A glutamate on a strand of a putative bacterial pterin-4-alpha-carbinolamine dehydratase places a negative charge beside a hydrophobic patch, and here a nanobody is modelled to bind. All structures and binding changes below come from computation, not laboratory measurement.

Target sequence: MVTDNESLPLARKRCIPCEGGVDPLTKEQAEELLKQLNPEWTLVEGAGLLARSFSFPNYKKTIIFVNKVAAIAEGENHHPDMTVSYDNVGVELSTHAIDGLSENDFIVAAKIDELEA

Starting nanobody: QLQLVESGGGLVQAGGSLRLSCTASGSTRYEGWFRQGPGKEREFVAYIRIINGRTYYADSVKGRFTISRDNAKNTLYLQMNSLKSEDTAVYYCAAAKFVGEPWSVWGKGTRVTVSS

Predicted complex (target, then binder):
Amino acid sequence: MVTDNESLPLARKRCIPCEGGVDPLTKEQAEELLKQLNPEWTLVEGAGLLARSFSFPNYKKTIIFVNKVAAIAEGENHHPDMTVSYDNVGVELSTHAIDGLSENDFIVAAKIDELEA
Amino acid sequence: QLQLVESGGGLVQAGGSLRLSCTASGSTRYEGWFRQGPGKEREFVAYIRIINGRTYYADSVKGRFTISRDNAKNTLYLQMNSLKSEDTAVYYCAAAKFVGEPWSVWGKGTRVTVSS
């Protein structure tokens, strides 16, 4: 069915390998997908980067979150960049093979959103 | 306070080249160039991620413009080649200091005019 992807929540989808030469999502497509994520996710304007910062009360909880994100990333074979400090994790998603954003970036972001539920 | 100072704008003939510079007074996470042409909305041109040097370009400038950074000088560059009249705009240097922060720091802009 042509609208199959639109009928499924992002968190229920699986990442698909994204080959070079495939066009990245347009700004409009990325903005539509962003509406399905926690509002703290941002698109770096015009730029194929989806980003969010996460804060925690202590280092122990910070590292637990990092490990949960790592498990998602390995399971999807699609990996964010993470910047880890004592009480904060900065998460940045992009699809390097296409120099931009793919649905995979949003799928991983949606799965990360479920971690804090 | 983080400040951004642009330079290098000017008048150039179509097909010519120009290099813009932007010096940052402190640490940044992303640095980039935006532009606003006459009667148009501001639009993204290019950016660089400071931590790993990865770059991204608007489709309209790919292959013609190159963003780069001299980390020792805290200076961002935009090399503009094969300039077109459509590239006429005020060019702004911009920065974001933190992950997930939209572009929060802006320079005053430098004018580029491309004549036929």

Numbering runs sequentially along each chain, without an antibody scheme. Target residues, such as that glutamate, target E92, are always marked; all others belong to the nanobody.

Could P102->E, at a proline with no lasting target contact, weaken the interaction?

Prediction: Yes, it likely does. The candidate has no reliable bound arrangement, perhaps because proline's rigidity helps position the neighbouring loop residues.

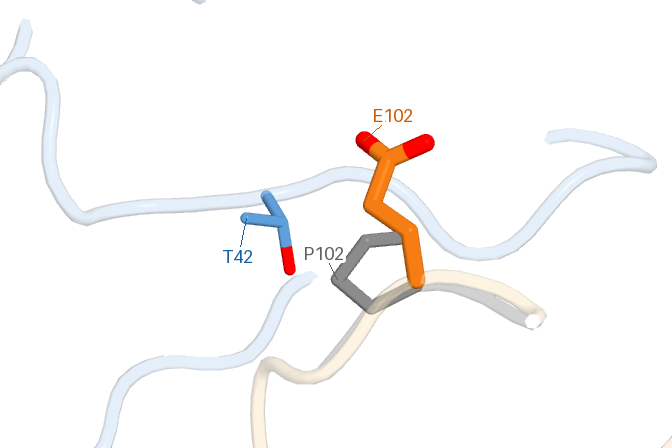
P102->E near target T42, with the old side chain gray, the new one orange and the target blue. Each close-up shows one of several predicted models, with close polar atoms joined by dashes; only those that persist from model to model count as bonds in the text.

R49 lies against target L49 and forms salt bridges with target D81 and E92, while the G100 backbone hydrogen-bonds to target T42. Does R49->P + G100->V bind more tightly than the working design?

Prediction: No, binding should be far weaker. No convincing complex forms. Lost charge pairing or a strained backbone at either position could be responsible.

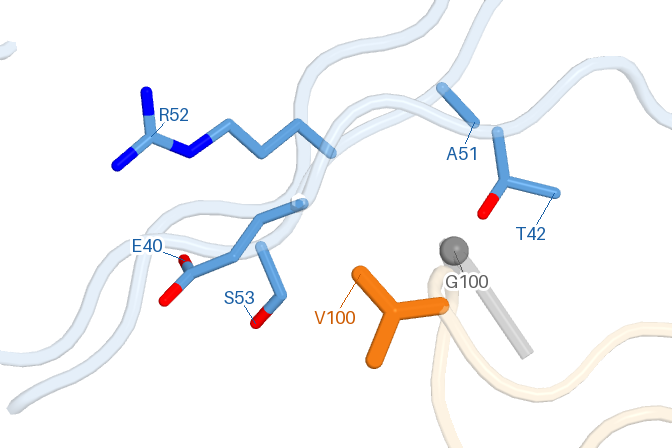
G100->V among target E40, T42, A51, R52 and S53.

Y56 rests against target G46, A47 and D99. What is the expected effect of Y56->S?

Prediction: It is expected to enhance binding, and it enters the working design. Serine hydrogen-bonds to the backbone of target G46, suggesting that a small polar group suits this loop better than a bulky ring.

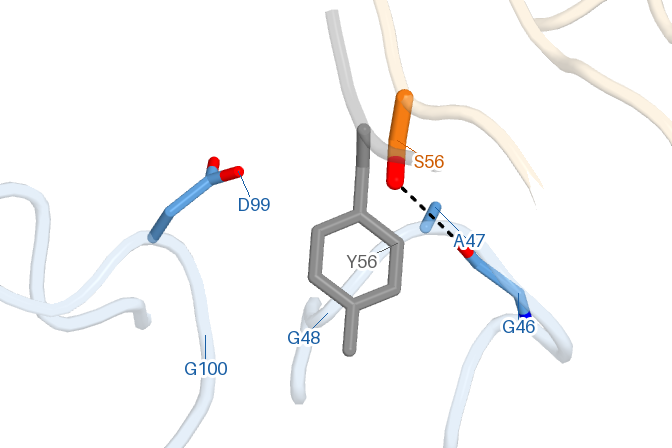
Y56->S beside target G46, A47 and D99.

Y30 touches target V44, L49 and E92, hydrogen-bonding to the glutamate. Could Y30->N loosen the interaction?

Prediction: Yes, probably by a lot. The nanobody finds no dependable placement. Asparagine can form hydrogen bonds but presumably cannot cover the hydrophobic patch.

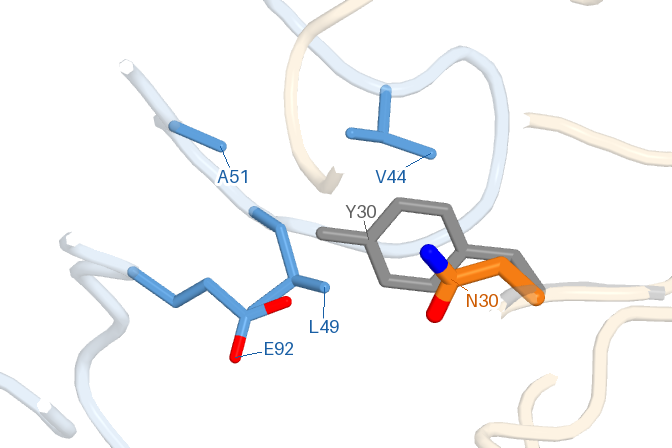
Y30->N overlaid on the earlier pose, with target V44, L49 and E92.

W103 leans on target V44 and hydrogen-bonds to the backbone of target E45. Does W103->S tighten binding?

Prediction: No, it should be much weaker. Serine makes no lasting contact, and G100 loses its bond to target T42, although V99 now touches target R52. The large ring may steady this whole loop.

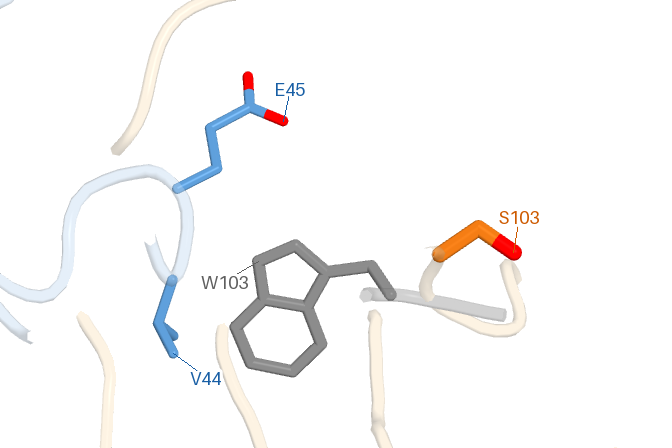
W103->S beside target V44 and E45.

What should W103->Y do, replacing that same tryptophan at target V44 and E45?

Prediction: Essentially no change is expected, so W103 stays. Tyrosine keeps the backbone bond and rests on target E45 instead of V44. F44 also reaches target E45, while R49 stops packing against target E92. Another hydrogen-bonding aromatic apparently serves here.

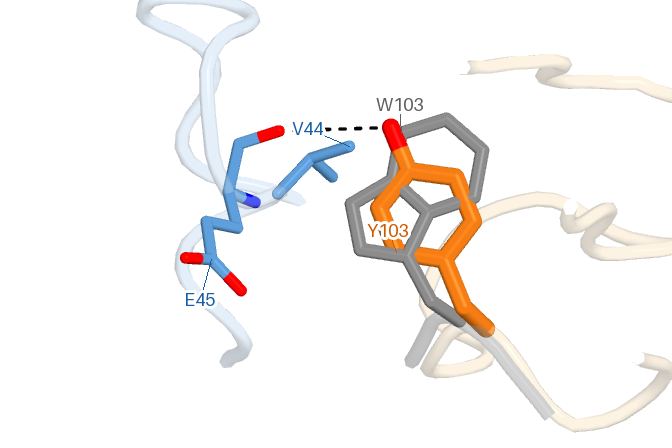
W103->Y beside target V44 and E45.

V99 fits against target G90 and E92. Could V99->F weaken the interaction?

Prediction: Yes, a large loss is likely. No credible binding mode emerges, possibly because the ring is too big for a spot so close to the target's strand.

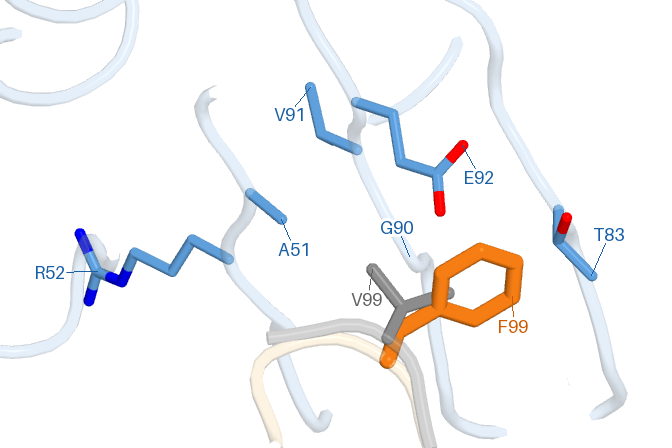
V99->F facing target G90, V91 and E92.

R29 hydrogen-bonds to target T83 and pairs with the charge of target E92; G100 bonds to target T42. Does R29->Y + G100->L bind more tightly?

Prediction: No, far weaker binding is expected. The complex cannot be placed with confidence. Tyrosine removes a charge and leucine may crowd the loop, but their effects cannot be separated.

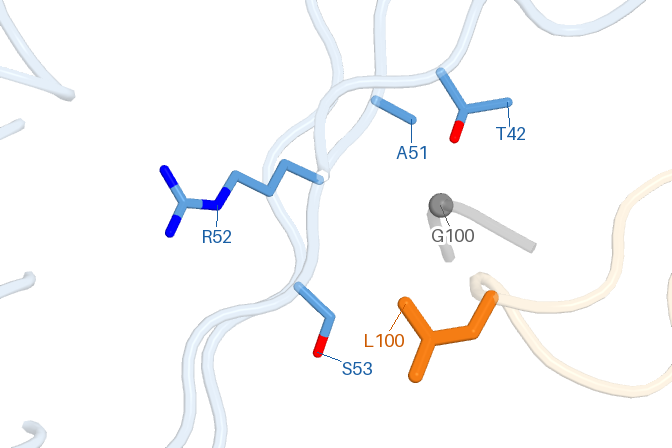
G100->L near target T42, A51, R52 and S53.

What is expected of Y30->I, which removes the ring spanning target V44, L49 and E92?

Prediction: Binding should diminish sharply. The bound arrangement becomes uncertain. Hydrophobicity alone seems insufficient, as isoleucine lacks tyrosine's reach, flat face and hydroxyl.

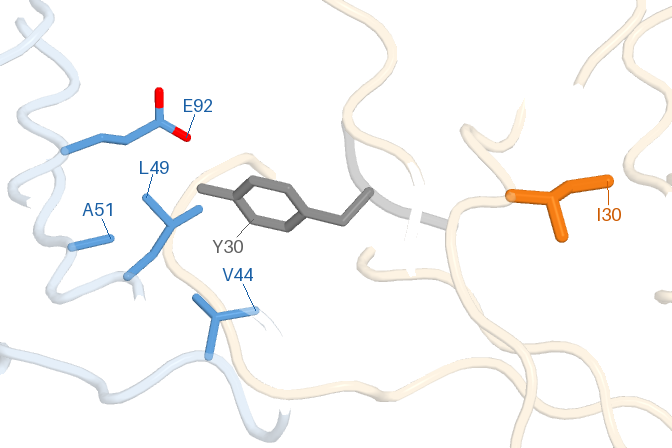
Y30->I overlaid on the earlier pose, with target V44, L49 and E92.

Could W103->R, replacing the tryptophan that holds target V44 and E45, weaken binding?

Prediction: Yes, it likely does. Arginine finds no stable partner, and the bonds from S56 to target G46 and from G100 to target T42 vanish. A flexible, charged chain appears a poor substitute for the ring.

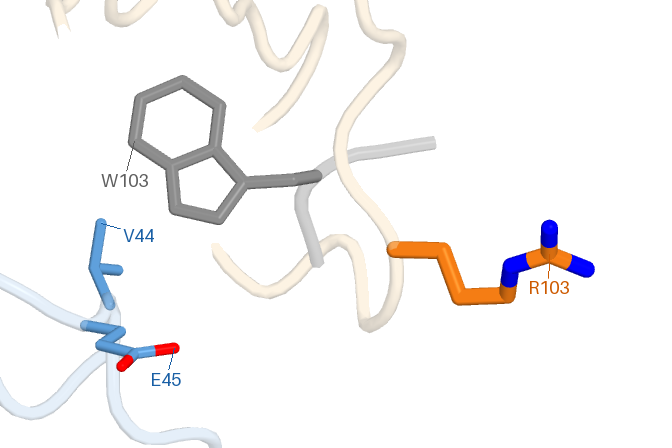
W103->R beside target V44 and E45.

Does Y30->S, at the tyrosine covering target V44, L49 and E92, give a tighter complex?

Prediction: No, binding should be far weaker. Again there is no trustworthy placement. Serine retains a hydroxyl but is probably too short to reach the glutamate or cover the patch.

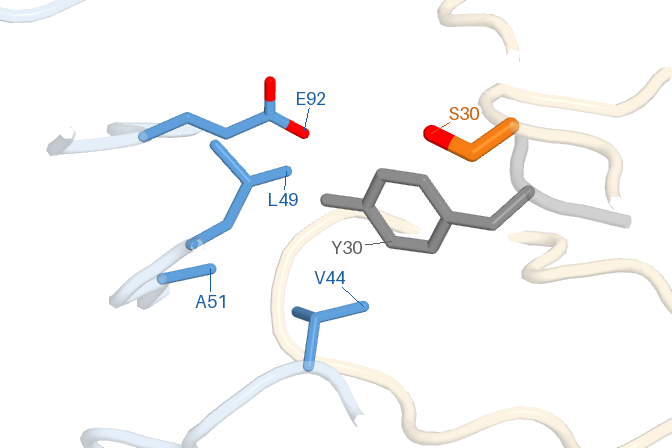
Y30->S near target V44, L49, A51 and E92.

I51 has no consistent contact with the target. What should I51->P do?

Prediction: It is expected to improve binding, and it is carried forward. Proline makes no consistent contact either, so contacts do not explain the gain; it might stiffen the loop in a useful shape.

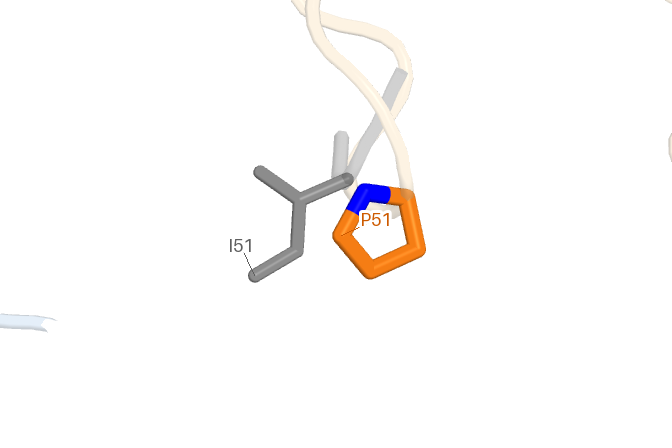
I51->P, with no target residue close enough to draw.

S56 now only grazes target G46 and A47, and K97 has no regular target partner. Could S56->Y + K97->Q weaken the interaction?

Prediction: Yes, that is likely. Tyrosine touches target A47 and D99 and hydrogen-bonds to target S94, while Q97 stays unengaged. The loss fits the earlier preference for serine, though glutamine may contribute.

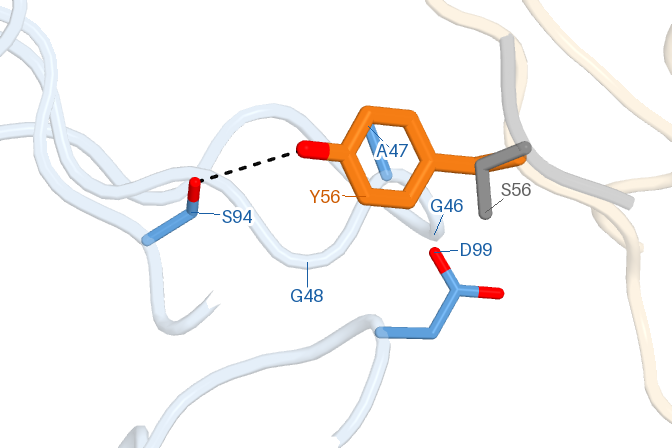
S56->Y near target G46, A47, S94 and D99.

R54 forms a salt bridge with target D81 and a hydrogen bond with target H96; G100 bonds to target T42. Does R54->Y + G100->H bind more tightly?

Prediction: No, it should bind much more weakly. Y54 meets target H96 and D99, and H100 bonds to target S53. R49, S56 and V99 gain contacts too, but these apparently cannot offset losses that include the salt bridge, the bond to target T42 and V99's backbone bond to target S53.

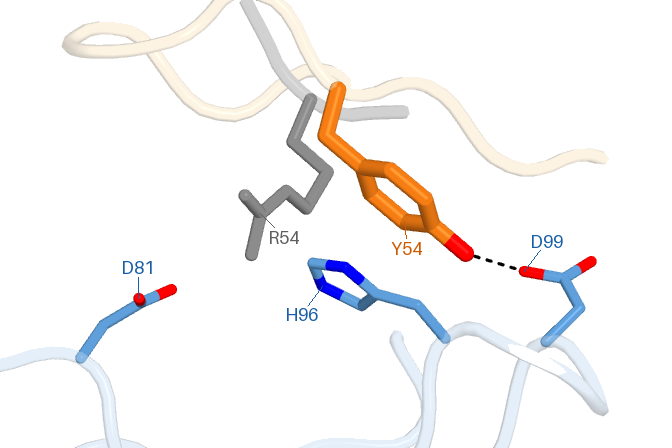
R54->Y beside target D81, H96 and D99.

V99 contacts target S53, G90 and E92, and W103 contacts target V44 and E45. What is the expected effect of V99->R + W103->F?

Prediction: Binding should fall steeply. No well-defined complex results. Arginine may crowd the strand, and phenylalanine cannot donate tryptophan's hydrogen bond; either could matter.

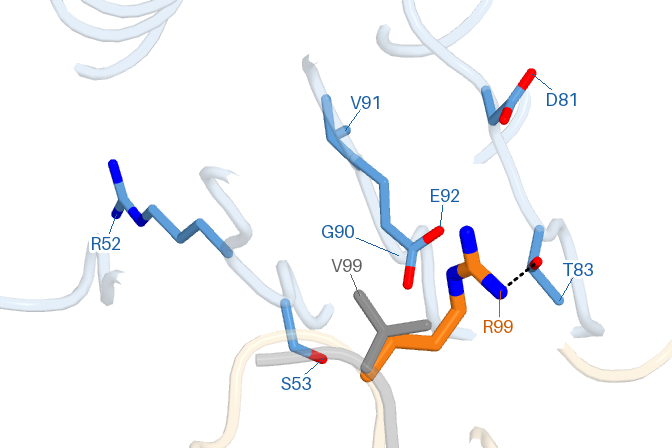
V99->R near target S53, D81, G90 and E92.

Could W103->V, taking the ring away from target V44 and E45, weaken binding?

Prediction: Yes, probably severely. The nanobody's position becomes unreliable. Valine is hydrophobic but seems too short, and its side chain offers no hydrogen bond.

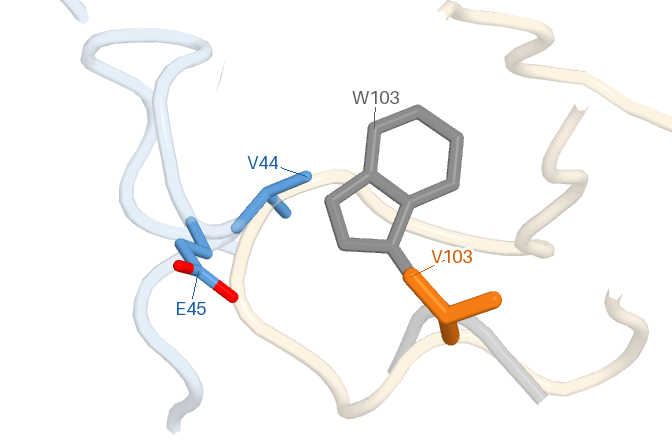
W103->V overlaid on the earlier pose, with target V44 and E45.

With P51 in the working design, W103 still engages target V44 and E45. Does W103->Y bind more tightly in this setting?

Prediction: No, weaker binding is expected this time. Tyrosine keeps both contacts and the backbone bond, while F44 and R49 shift as before. The contacts do not explain why the edit was neutral earlier.

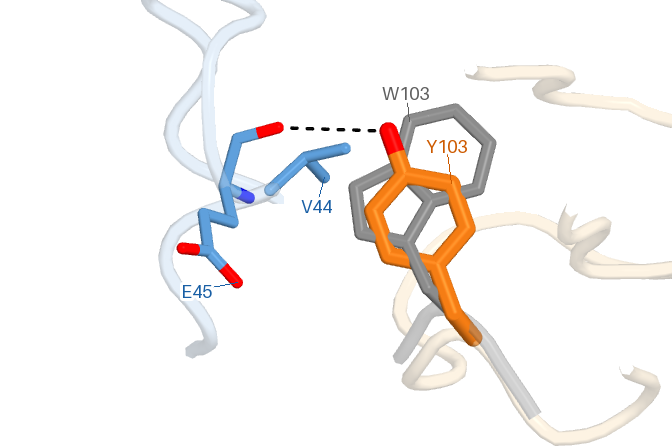
W103->Y next to target V44 and E45.

R29 forms a salt bridge with target E92, while N52 has no persistent contact. What should R29->H + N52->D do?

Prediction: It is expected to enhance binding, and both edits are kept. H29 lies against target E92 and hydrogen-bonds to it. D52 sits near the like-charged target D81, R49 lets go of target L49 and D81, and R54 loses its bond to target H96. Histidine's fit may outweigh these costs, but neither edit is tested alone.

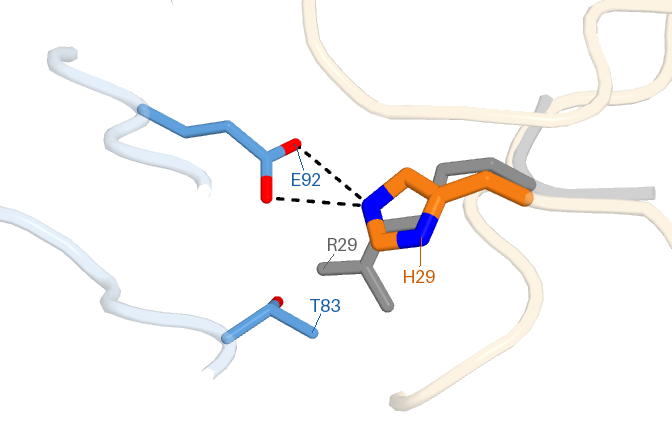
R29->H beside target T83 and E92.

The best design carries R29->H + I51->P + N52->D + Y56->S and is predicted to bind far better than the start, with a confidently modelled interface.

Final sequence: QLQLVESGGGLVQAGGSLRLSCTASGSTHYEGWFRQGPGKEREFVAYIRIPDGRTSYADSVKGRFTISRDNAKNTLYLQMNSLKSEDTAVYYCAAAKFVGEPWSVWGKGTRVTVSS

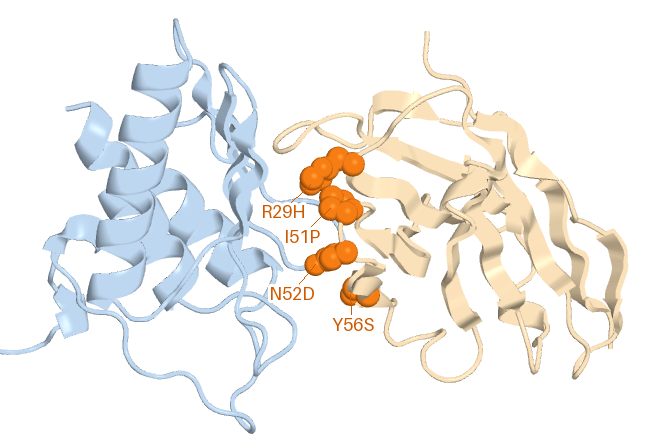
The whole complex, with the target pale blue, the nanobody pale orange and the changed side chains as orange spheres.

What, then, does this target want from a binder?

The predictions favor tyrosine at 30, covering target V44 and L49 while bonding to target E92, and tryptophan at 103, touching target V44 and bonding to the backbone of target E45. Tyrosine at 103 is at best equal. Compact V99 suits the strand at target G90, and G100 seems worth keeping for its bond to target T42, although it is only ever changed alongside another residue.

The target's acidic groups are met by donors and positive charges: H29 and R49 at target E92, R54 at target D81, and R42 at target E45. Small, polar serine is favored at 56, and proline at 51 despite its lack of steady contact. The predictions argue against non-aromatic residues at 30 or 103, bulk at 99 and probably 100, and glutamate in place of P102.